# Mutational analysis of an antibody Fv against an SCP-2 family protein

## Target and site

The target is an SCP-2 sterol transfer family protein from Pseudomonadota, or possibly one domain of it. The site spans helices, a strand and adjoining loops, and has a hydrophobic centre with a charged rim. Every structure and binding effect described here is predicted by computation rather than measured.

Target sequence: MPTFIDTLKLRLLLAASMPLMRRAEARSERFRAMLHEESFVLQIRTRDGAGGYYELRDGTLRLRGGIHARPDLTQHWERSRDAVKVMLSRDETDMLRAVEAGQCRMQGRFAVALWFNEAMKIARPH

Starting Fv: VH: QVQLVQSGAEVKKPGSSVKVSCKASGGSIYYYIISWVRQAPGQGLEYLGWILVRLSYTKYNEKFKGRVTITADKSTSTAYMELSSLRSEDTAVYYCARGEAPFTTGVDPLDYWGQGTMVTVSS VL: DVVMTQSPLSLPVTLGQPASISCRSSQSVVDRDGYNNLYWFQQRPGQSPRRLIYKASNRDSGVPDRFSGSGSGTDFTLKISRVEAEDVGVYYCMQSKQFPATFGQGTKLEIK

A model of the two together, with the target as the first chain:
Amino acid sequence: MPTFIDTLKLRLLLAASMPLMRRAEARSERFRAMLHEESFVLQIRTRDGAGGYYELRDGTLRLRGGIHARPDLTQHWERSRDAVKVMLSRDETDMLRAVEAGQCRMQGRFAVALWFNEAMKIARPH
Amino acid sequence: QVQLVQSGAEVKKPGSSVKVSCKASGGSIYYYIISWVRQAPGQGLEYLGWILVRLSYTKYNEKFKGRVTITADKSTSTAYMELSSLRSEDTAVYYCARGEAPFTTGVDPLDYWGQGTMVTVSS
Amino acid sequence: DVVMTQSPLSLPVTLGQPASISCRSSQSVVDRDGYNNLYWFQQRPGQSPRRLIYKASNRDSGVPDRFSGSGSGTDFTLKISRVEAEDVGVYYCMQSKQFPATFGQGTKLEIK
């Protein structure tokens, strides 16, 4: 069941991102500043049936399931495993390589993707 | 509103290099693509390459391989395009233009343009 | 590279009359989501290019509704329903489906 495992990994990664970002908010002035520099809805979708959306409003970041009516950016991933690889990657340009390889397409405000990449970089445990 | 302001006109000899600047005012280029496009006198538009400033990630038109270098200074919100080994055929107006995302993302490119920089290559 | 071919290259038009500019690409510019990665730019005399139309048929903010884009795949058209004096300039189509972005030769619109 490779597809099931891949979608489960992505769902777990999205869920785990929230306590990691809350920890980053407590520990990083840069992250606190970032929370107030933007306001958005980031929709993540995969063709193999995973996803969710992040909502950043008034300095508060939330993760919700399902499809938002009007996201500021939608990321369309061919496979959940491609999204996981990019989210866990230490190479920030891997998102661009995934786009070039046709693994991800986007609609909307690309700056939201760059914000999210930086947020994940700060929040990533080491 | 963001404006892209380019450096002034330049006259260069064949074989030399030129470096054109593109400074954003009223905003930052940090989260954006800066593209470079040129227009020879009386001719059409030709795409040179782009930089995604936050990641210092560049792509170049293969036609200019080895001659064009695009860089940016995040702190001054300024992008640069350097063209080396200049020939008379490089005489053109050089434009910078902003885009929200790289090609193939599905996001629309080239929404704001600088005023252009005339580069003249003559002996 | 994707070759973009415009027709006509010179377009004299009487004020108040319609104008039509054709653009053909050497390959389909449709992406996997069905969007046409085709753009129209206007360059008035002595000015920088300005984006008019994105995704083949959508007007940019501040573009008059007399401008319209249509077409799909490899064949595209820019129409001006009633040409005004301020419409004088050169019009370019551009594809962004495949890097590098490539432009048509331009169509010079003039008032006769």

Numbering is sequential along each chain. Binder residues are marked VH or VL, and unmarked residues belong to the target.

In the starting complex, the VH loops cover Leu96, Val99, Phe110, Ala111 and Leu114 and reach the acidic Glu92 and Glu118. VL lies by Glu78, Arg105 and Gln107. Each mutant is built on and compared with the baseline, the best design up to that point.

## CDR-H2 and CDR-H3 over the hydrophobic centre

The predicted interaction of the VH R54F, VH E100N mutant loses much strength against the baseline. VH Arg54 forms salt bridges with Glu92 and Glu118 and rests against Leu114, whereas VH Glu100 only grazes Gly108 to Phe110. The mutant cannot be placed reliably, so its contacts are unknown. Loss of the positive charge between the acids is a plausible cause, though the mutations are not separated.

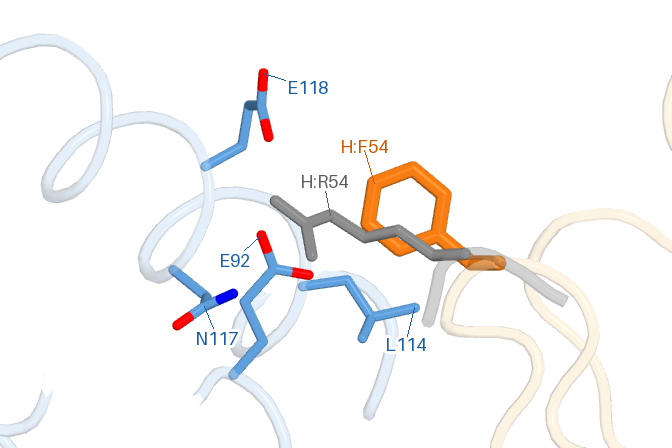
VH R54F with target Glu92, Leu114 and Glu118, showing the old side chain in gray, the new one in orange and target residues in blue. Here and below, any dashes link polar atoms that lie close in one sampled model; the description keeps to bonds found in a majority of the models.

The computed affinity of VH T105M comes out about even with the baseline, and the mutation is not kept. The threonine touches Val99 and makes a main-chain hydrogen bond with Met106. Methionine loses that bond but reaches Phe110 as well as Val99, and hydrogen bonds appear elsewhere, so gains and losses may cancel.

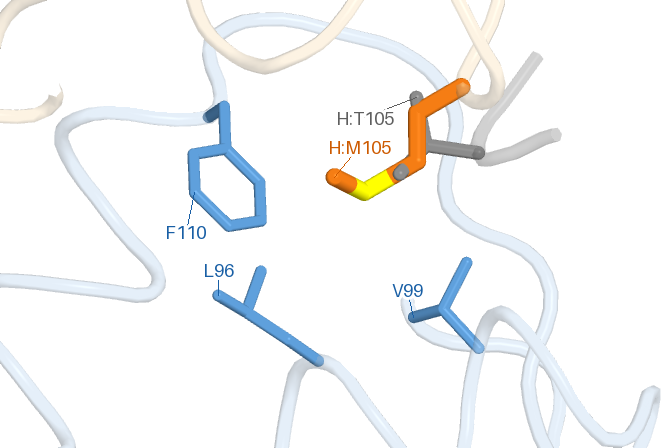
VH T105M with target Leu96, Val99 and Phe110.

In the VH A101N, VH T105S mutant, predicted binding is roughly preserved, and the baseline stands. VH Asn101 still meets Phe110, and VH Ser105 keeps the backbone bond to Met106 while losing Val99. The pose shifts, bringing VH Phe103 against target Leu96, Val99 and Glu100, which may offset reduced contact with Phe110, Leu114 and Glu118.

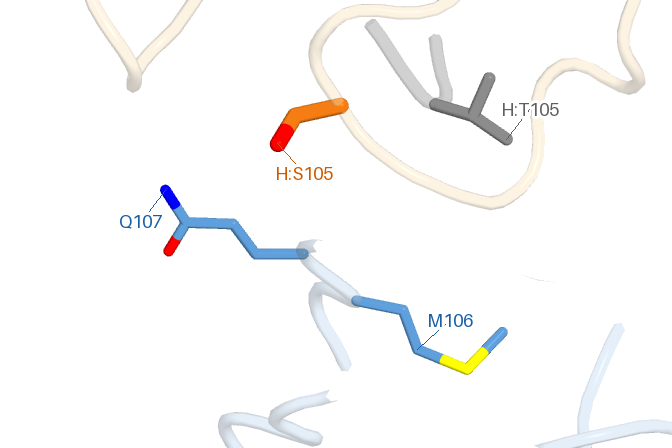
VH T105S with target Met106 and Gln107, the old binder superimposed on the new pose.

Relative to the baseline, VH L52F weakens the modelled association and is discarded. The leucine fits among Leu96, Phe110 and Leu114, whereas phenylalanine loses Leu96. VH Tyr31 and VH Arg54 also lose packing, suggesting that the ring is too bulky and displaces its neighbours.

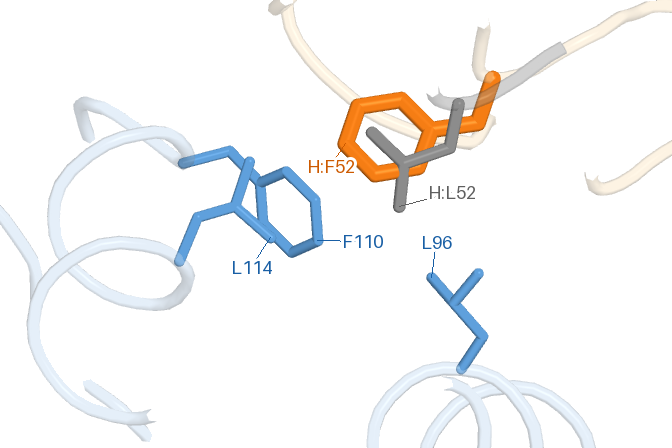
VH L52F with target Leu96, Phe110 and Leu114.

With VH L52I and VH F103L, the binder is predicted to grip the target better, and both mutations enter the baseline. VH Ile52 keeps the partners of the leucine it replaces. VH Phe103 only brushes Val99, while VH Leu103 settles against Leu96 and Phe110, although VH Ala101 and VH Pro102 leave Phe110. A closer aliphatic fit to the centre may explain the gain, but neither mutation can be credited alone.

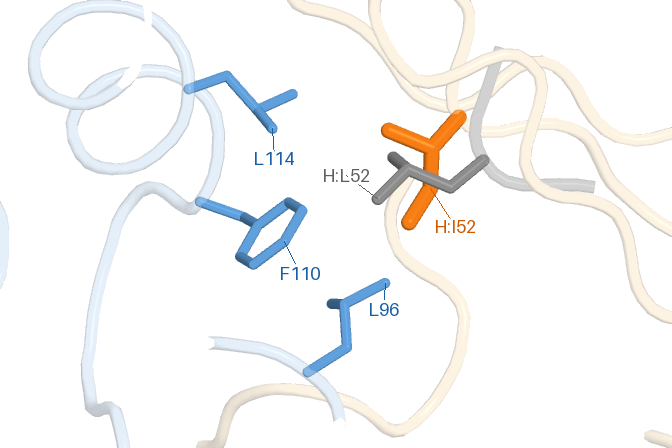
VH L52I with target Leu96, Phe110 and Leu114.

## CDR-L1 and the VH loops around the target strand

VL R32E with VL D33Q hurts predicted binding, and neither is retained. In the baseline, VL Arg32 lies against the like-charged Arg105, and VL Asp33 forms a salt bridge with it. The new glutamate finds no stable partner, and the glutamine hardly reaches Arg105. The salt bridge probably matters, and an acid one position earlier does not restore it.

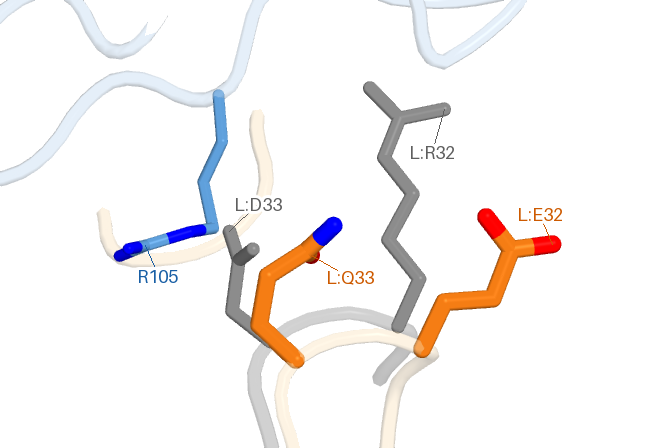
VL R32E and VL D33Q with target Arg105, the old binder superimposed on the new pose.

The modelled interaction of VH T104L keeps about the strength of the baseline, so threonine stays. It lies against Met106 and Phe110, whereas leucine only skims target Val99 and Glu100. VL may compensate: VL Arg32 pairs with Glu78, and VL Asp31 and VL Asp33 replace VL Tyr35 in hydrogen bonding to Gln107.

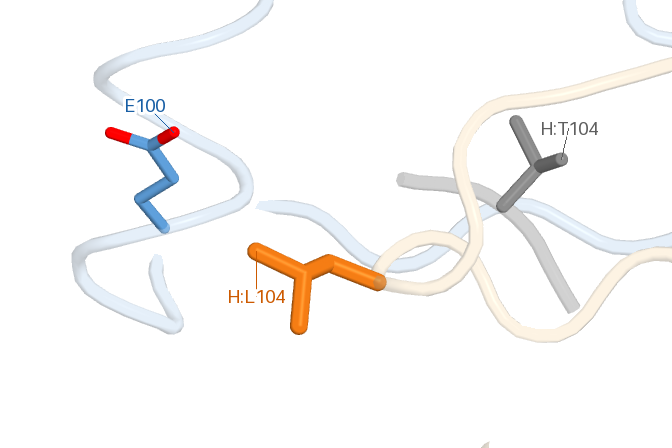
VH T104L with target Glu100, the old binder superimposed on the new pose.

The predicted affinity of the VH L55I, VL Y35F mutant comes out behind the baseline, which is unchanged. VH Ile55 keeps Glu92 and Leu96 but loses the leucine's contact with Leu114. VL Phe35 lacks the hydroxyl and loses the hydrogen bond to Gln107. Both changes are conservative, yet each removes a contact, and either could explain the decline.

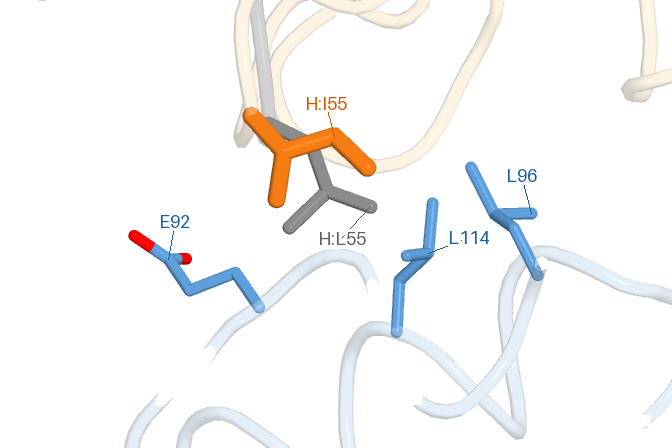
VH L55I with target Glu92, Leu96 and Leu114.

## The VH loops and the charged rim

In the VH R54M, VH T105F mutant, predicted binding is diminished, and both mutations are dropped. Methionine stays against Leu114 and Glu118 but cannot form the arginine's salt bridges. VH Phe105 trades backbone bonds to Met106 and Gly108 for contact with Leu96, Val99 and Phe110, while its loop neighbours lose packing. The new hydrophobic contact apparently does not repay these losses.

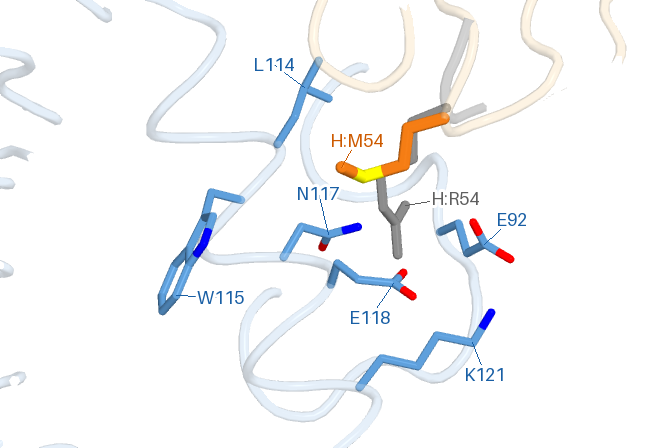
VH R54M with target Glu92, Leu114, Glu118 and Lys121.

Relative to the baseline, VH Y31R with VH L55Y greatly weakens the computed association and is set aside. VH Tyr31 covers Ala111, Leu114 and Trp115 and hydrogen bonds to Arg30. Arginine gives this up for a salt bridge to Glu37, placing its charge near the positive Arg30. VH Tyr55 bonds to Asn117 but loses Leu96. Both mutations exchange hydrophobic packing for polar contact, which seems a poor trade here.

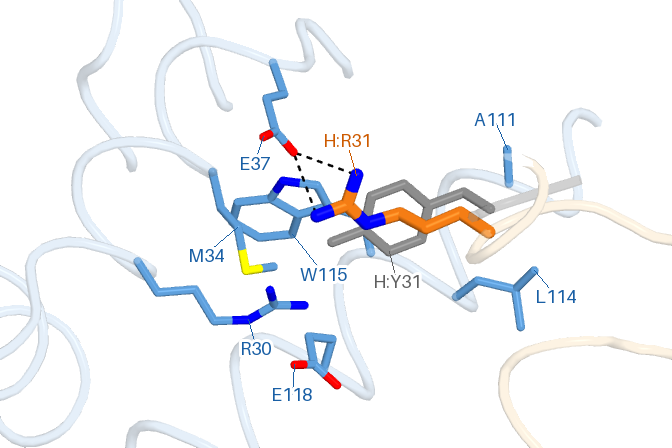
VH Y31R with target Arg30, Glu37, Ala111, Leu114 and Trp115.

With VH I52R and VH R54T, the binder is expected to grip the target far worse, and the baseline holds. No dependable complex emerges, so only the old contacts can guide an explanation. Arginine would bring a charge among Leu96, Phe110 and Leu114, while the short, neutral threonine could not replace the salt bridges to Glu92 and Glu118.

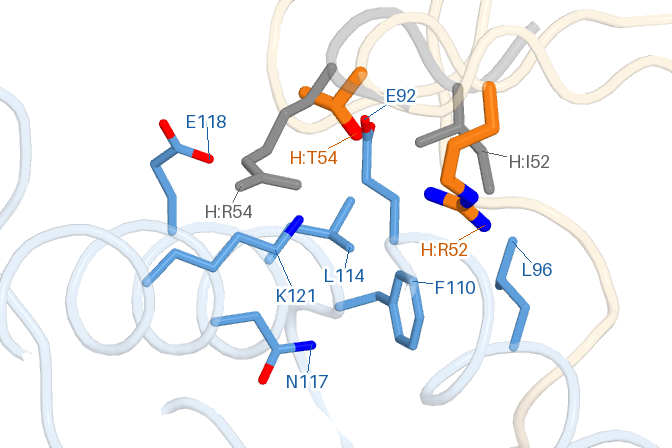
VH I52R and VH R54T with target Glu92, Leu96, Phe110, Leu114 and Glu118.

VH R54K helps predicted binding and joins the baseline. Lysine keeps the salt bridges to Glu92 and Glu118, adds a hydrogen bond to Asn117 and avoids the arginine's close approach to Lys121. Its compact charged group may suit this mixed-charge rim better. Elsewhere, VH Glu100 gains a salt bridge to Arg109, and Phe110 meets VH Ala101 instead of VH Ile52.

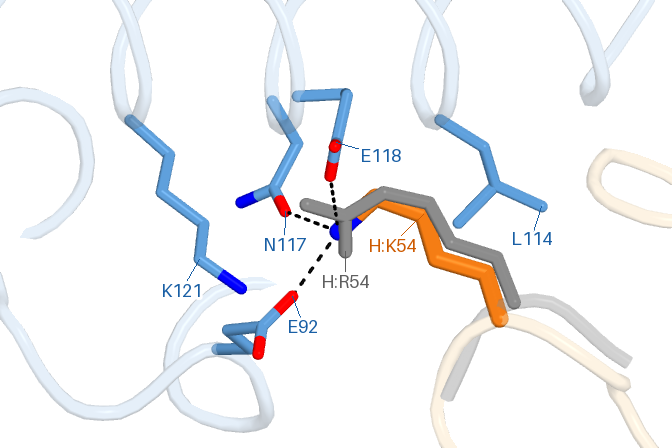
VH R54K with target Glu92, Asn117, Glu118 and Lys121.

## The CDR-H3 tip and flanking VH positions

The predicted interaction of the VH I33A, VH L103Y mutant gains strength over the baseline, and both mutations are carried forward. VH Leu103 by now touches only Phe110. Tyrosine spans Leu96, Val99 and Phe110, and also contacts and hydrogen bonds to target Glu100. A ring with a polar tip plausibly suits this boundary between centre and rim. Neither residue at VH 33 engages the target consistently, but an indirect contribution cannot be excluded.

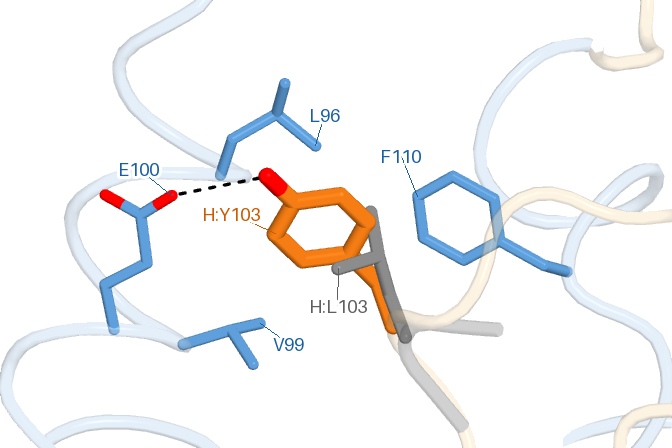
VH L103Y with target Leu96, Val99, Glu100 and Phe110.

The computed affinity of the VH Y57V, VH T104L mutant falls behind the baseline, and neither mutation is kept. Valine retains Leu96 but loses the tyrosine's contact with Thr93. VH Thr104 lies along Met106 to Gly108 and bonds to the Gly108 backbone, whereas leucine moves onto Leu96 and Val99, which VH Tyr103 loses. Since VH T104L alone is about neutral on an earlier baseline, the cost may come from the valine or from competition with VH Tyr103.

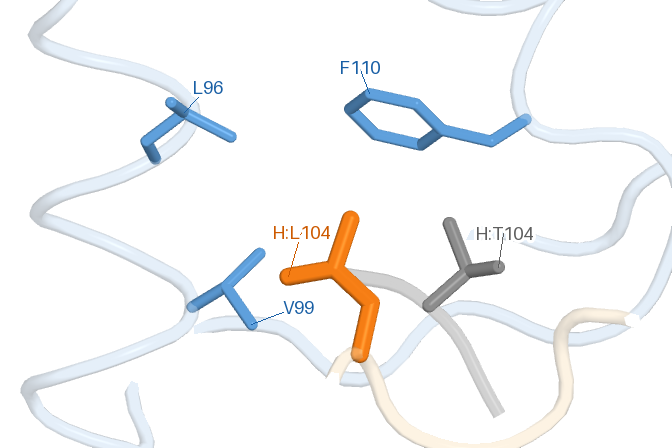
VH T104L with target Leu96, Val99 and Phe110, the old binder superimposed on the new pose.

In the VH Y31M, VH A101W mutant, predicted binding is sharply diminished, and the baseline remains. Methionine keeps Ala111 and Leu114 but loses Trp115 and the tyrosine's hydrogen bond, which in this baseline goes to Glu37. VH Ala101 touches Phe110, whereas tryptophan makes no lasting contact, perhaps for lack of room. VH Lys54 also loses Asn117. The share of each mutation is unresolved.

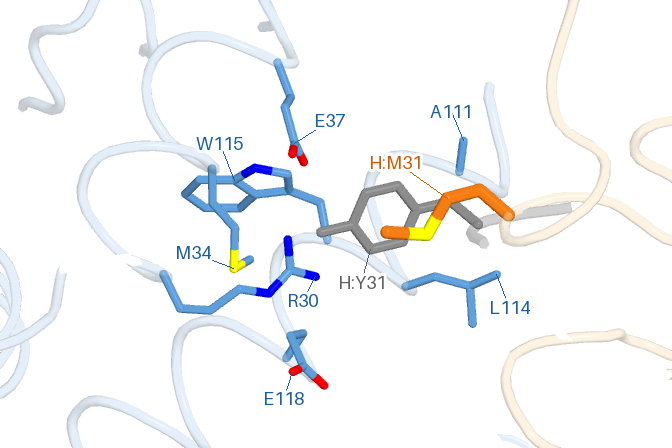
VH Y31M with target Glu37, Ala111, Leu114 and Trp115.

Relative to the baseline, VH Y103N weakens the predicted association, so tyrosine stays. Asparagine holds none of the tyrosine's contacts with target Leu96, Val99, Glu100 and Phe110, and VH Thr104 slips from Met106 and Gln107. This single mutation suggests that a small polar side chain cannot replace hydrophobic bulk here.

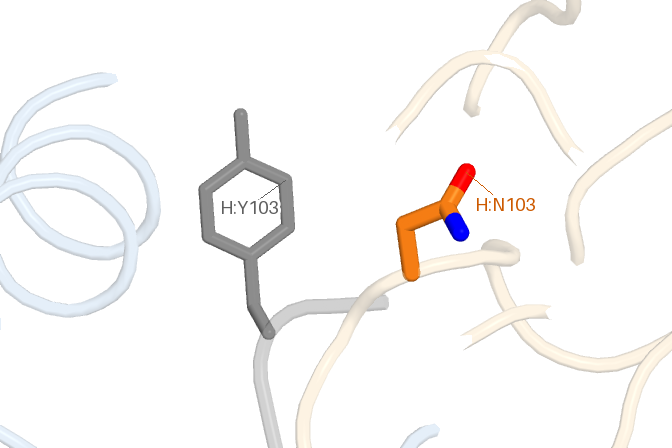
VH Y103N, the old binder superimposed on the new pose, with no target residue near enough to draw.

## The interface as a whole

The best design carries VH I33A, L52I, R54K and F103Y, with VL unchanged. It is predicted to bind far better than the starting Fv, and its interface is modelled with confidence.

Final Fv: VH: QVQLVQSGAEVKKPGSSVKVSCKASGGSIYYYAISWVRQAPGQGLEYLGWIIVKLSYTKYNEKFKGRVTITADKSTSTAYMELSSLRSEDTAVYYCARGEAPYTTGVDPLDYWGQGTMVTVSS VL: DVVMTQSPLSLPVTLGQPASISCRSSQSVVDRDGYNNLYWFQQRPGQSPRRLIYKASNRDSGVPDRFSGSGSGTDFTLKISRVEAEDVGVYYCMQSKQFPATFGQGTKLEIK

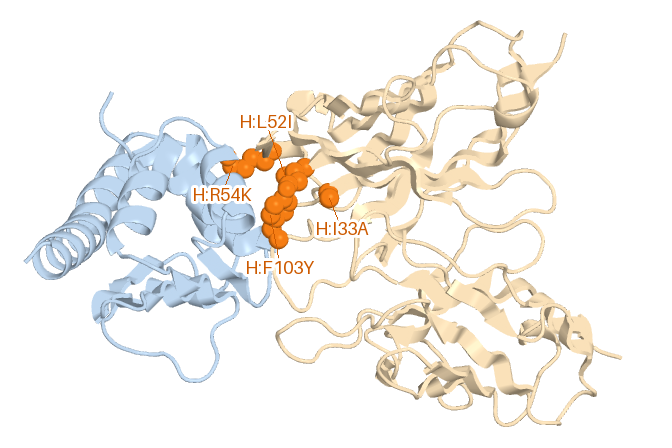
The final complex, with the target in pale blue, the binder in pale orange and side chains that differ from the start as orange spheres.

The predictions favor well-fitted hydrophobic cover for Leu96, Val99, Phe110 and Leu114. This means aliphatic side chains at VH 52 and VH 55, best seen as isoleucine and leucine respectively, and probably a small residue at VH 101. Tyrosines at VH 31 and VH 103 cover nonpolar surface while hydrogen bonding to target Glu37 and Glu100, and VH Tyr57 extends the cover to Thr93.

At the rim, they favor a positive charge at VH 54, preferably lysine, between Glu92 and Glu118, and an aspartate at VL 33 facing Arg105. Threonines at VH 104 and VH 105 bond to the target backbone around Met106 and Gly108, though each tolerates some substitution on an earlier baseline.

Single mutations argue against phenylalanine at VH 52 and asparagine at VH 103. Paired mutations argue, less conclusively, against a charge at VH 52, a neutral residue at VH 54 or VL 33, a bulky one at VH 101, and replacing VH Tyr31 or VH Leu55.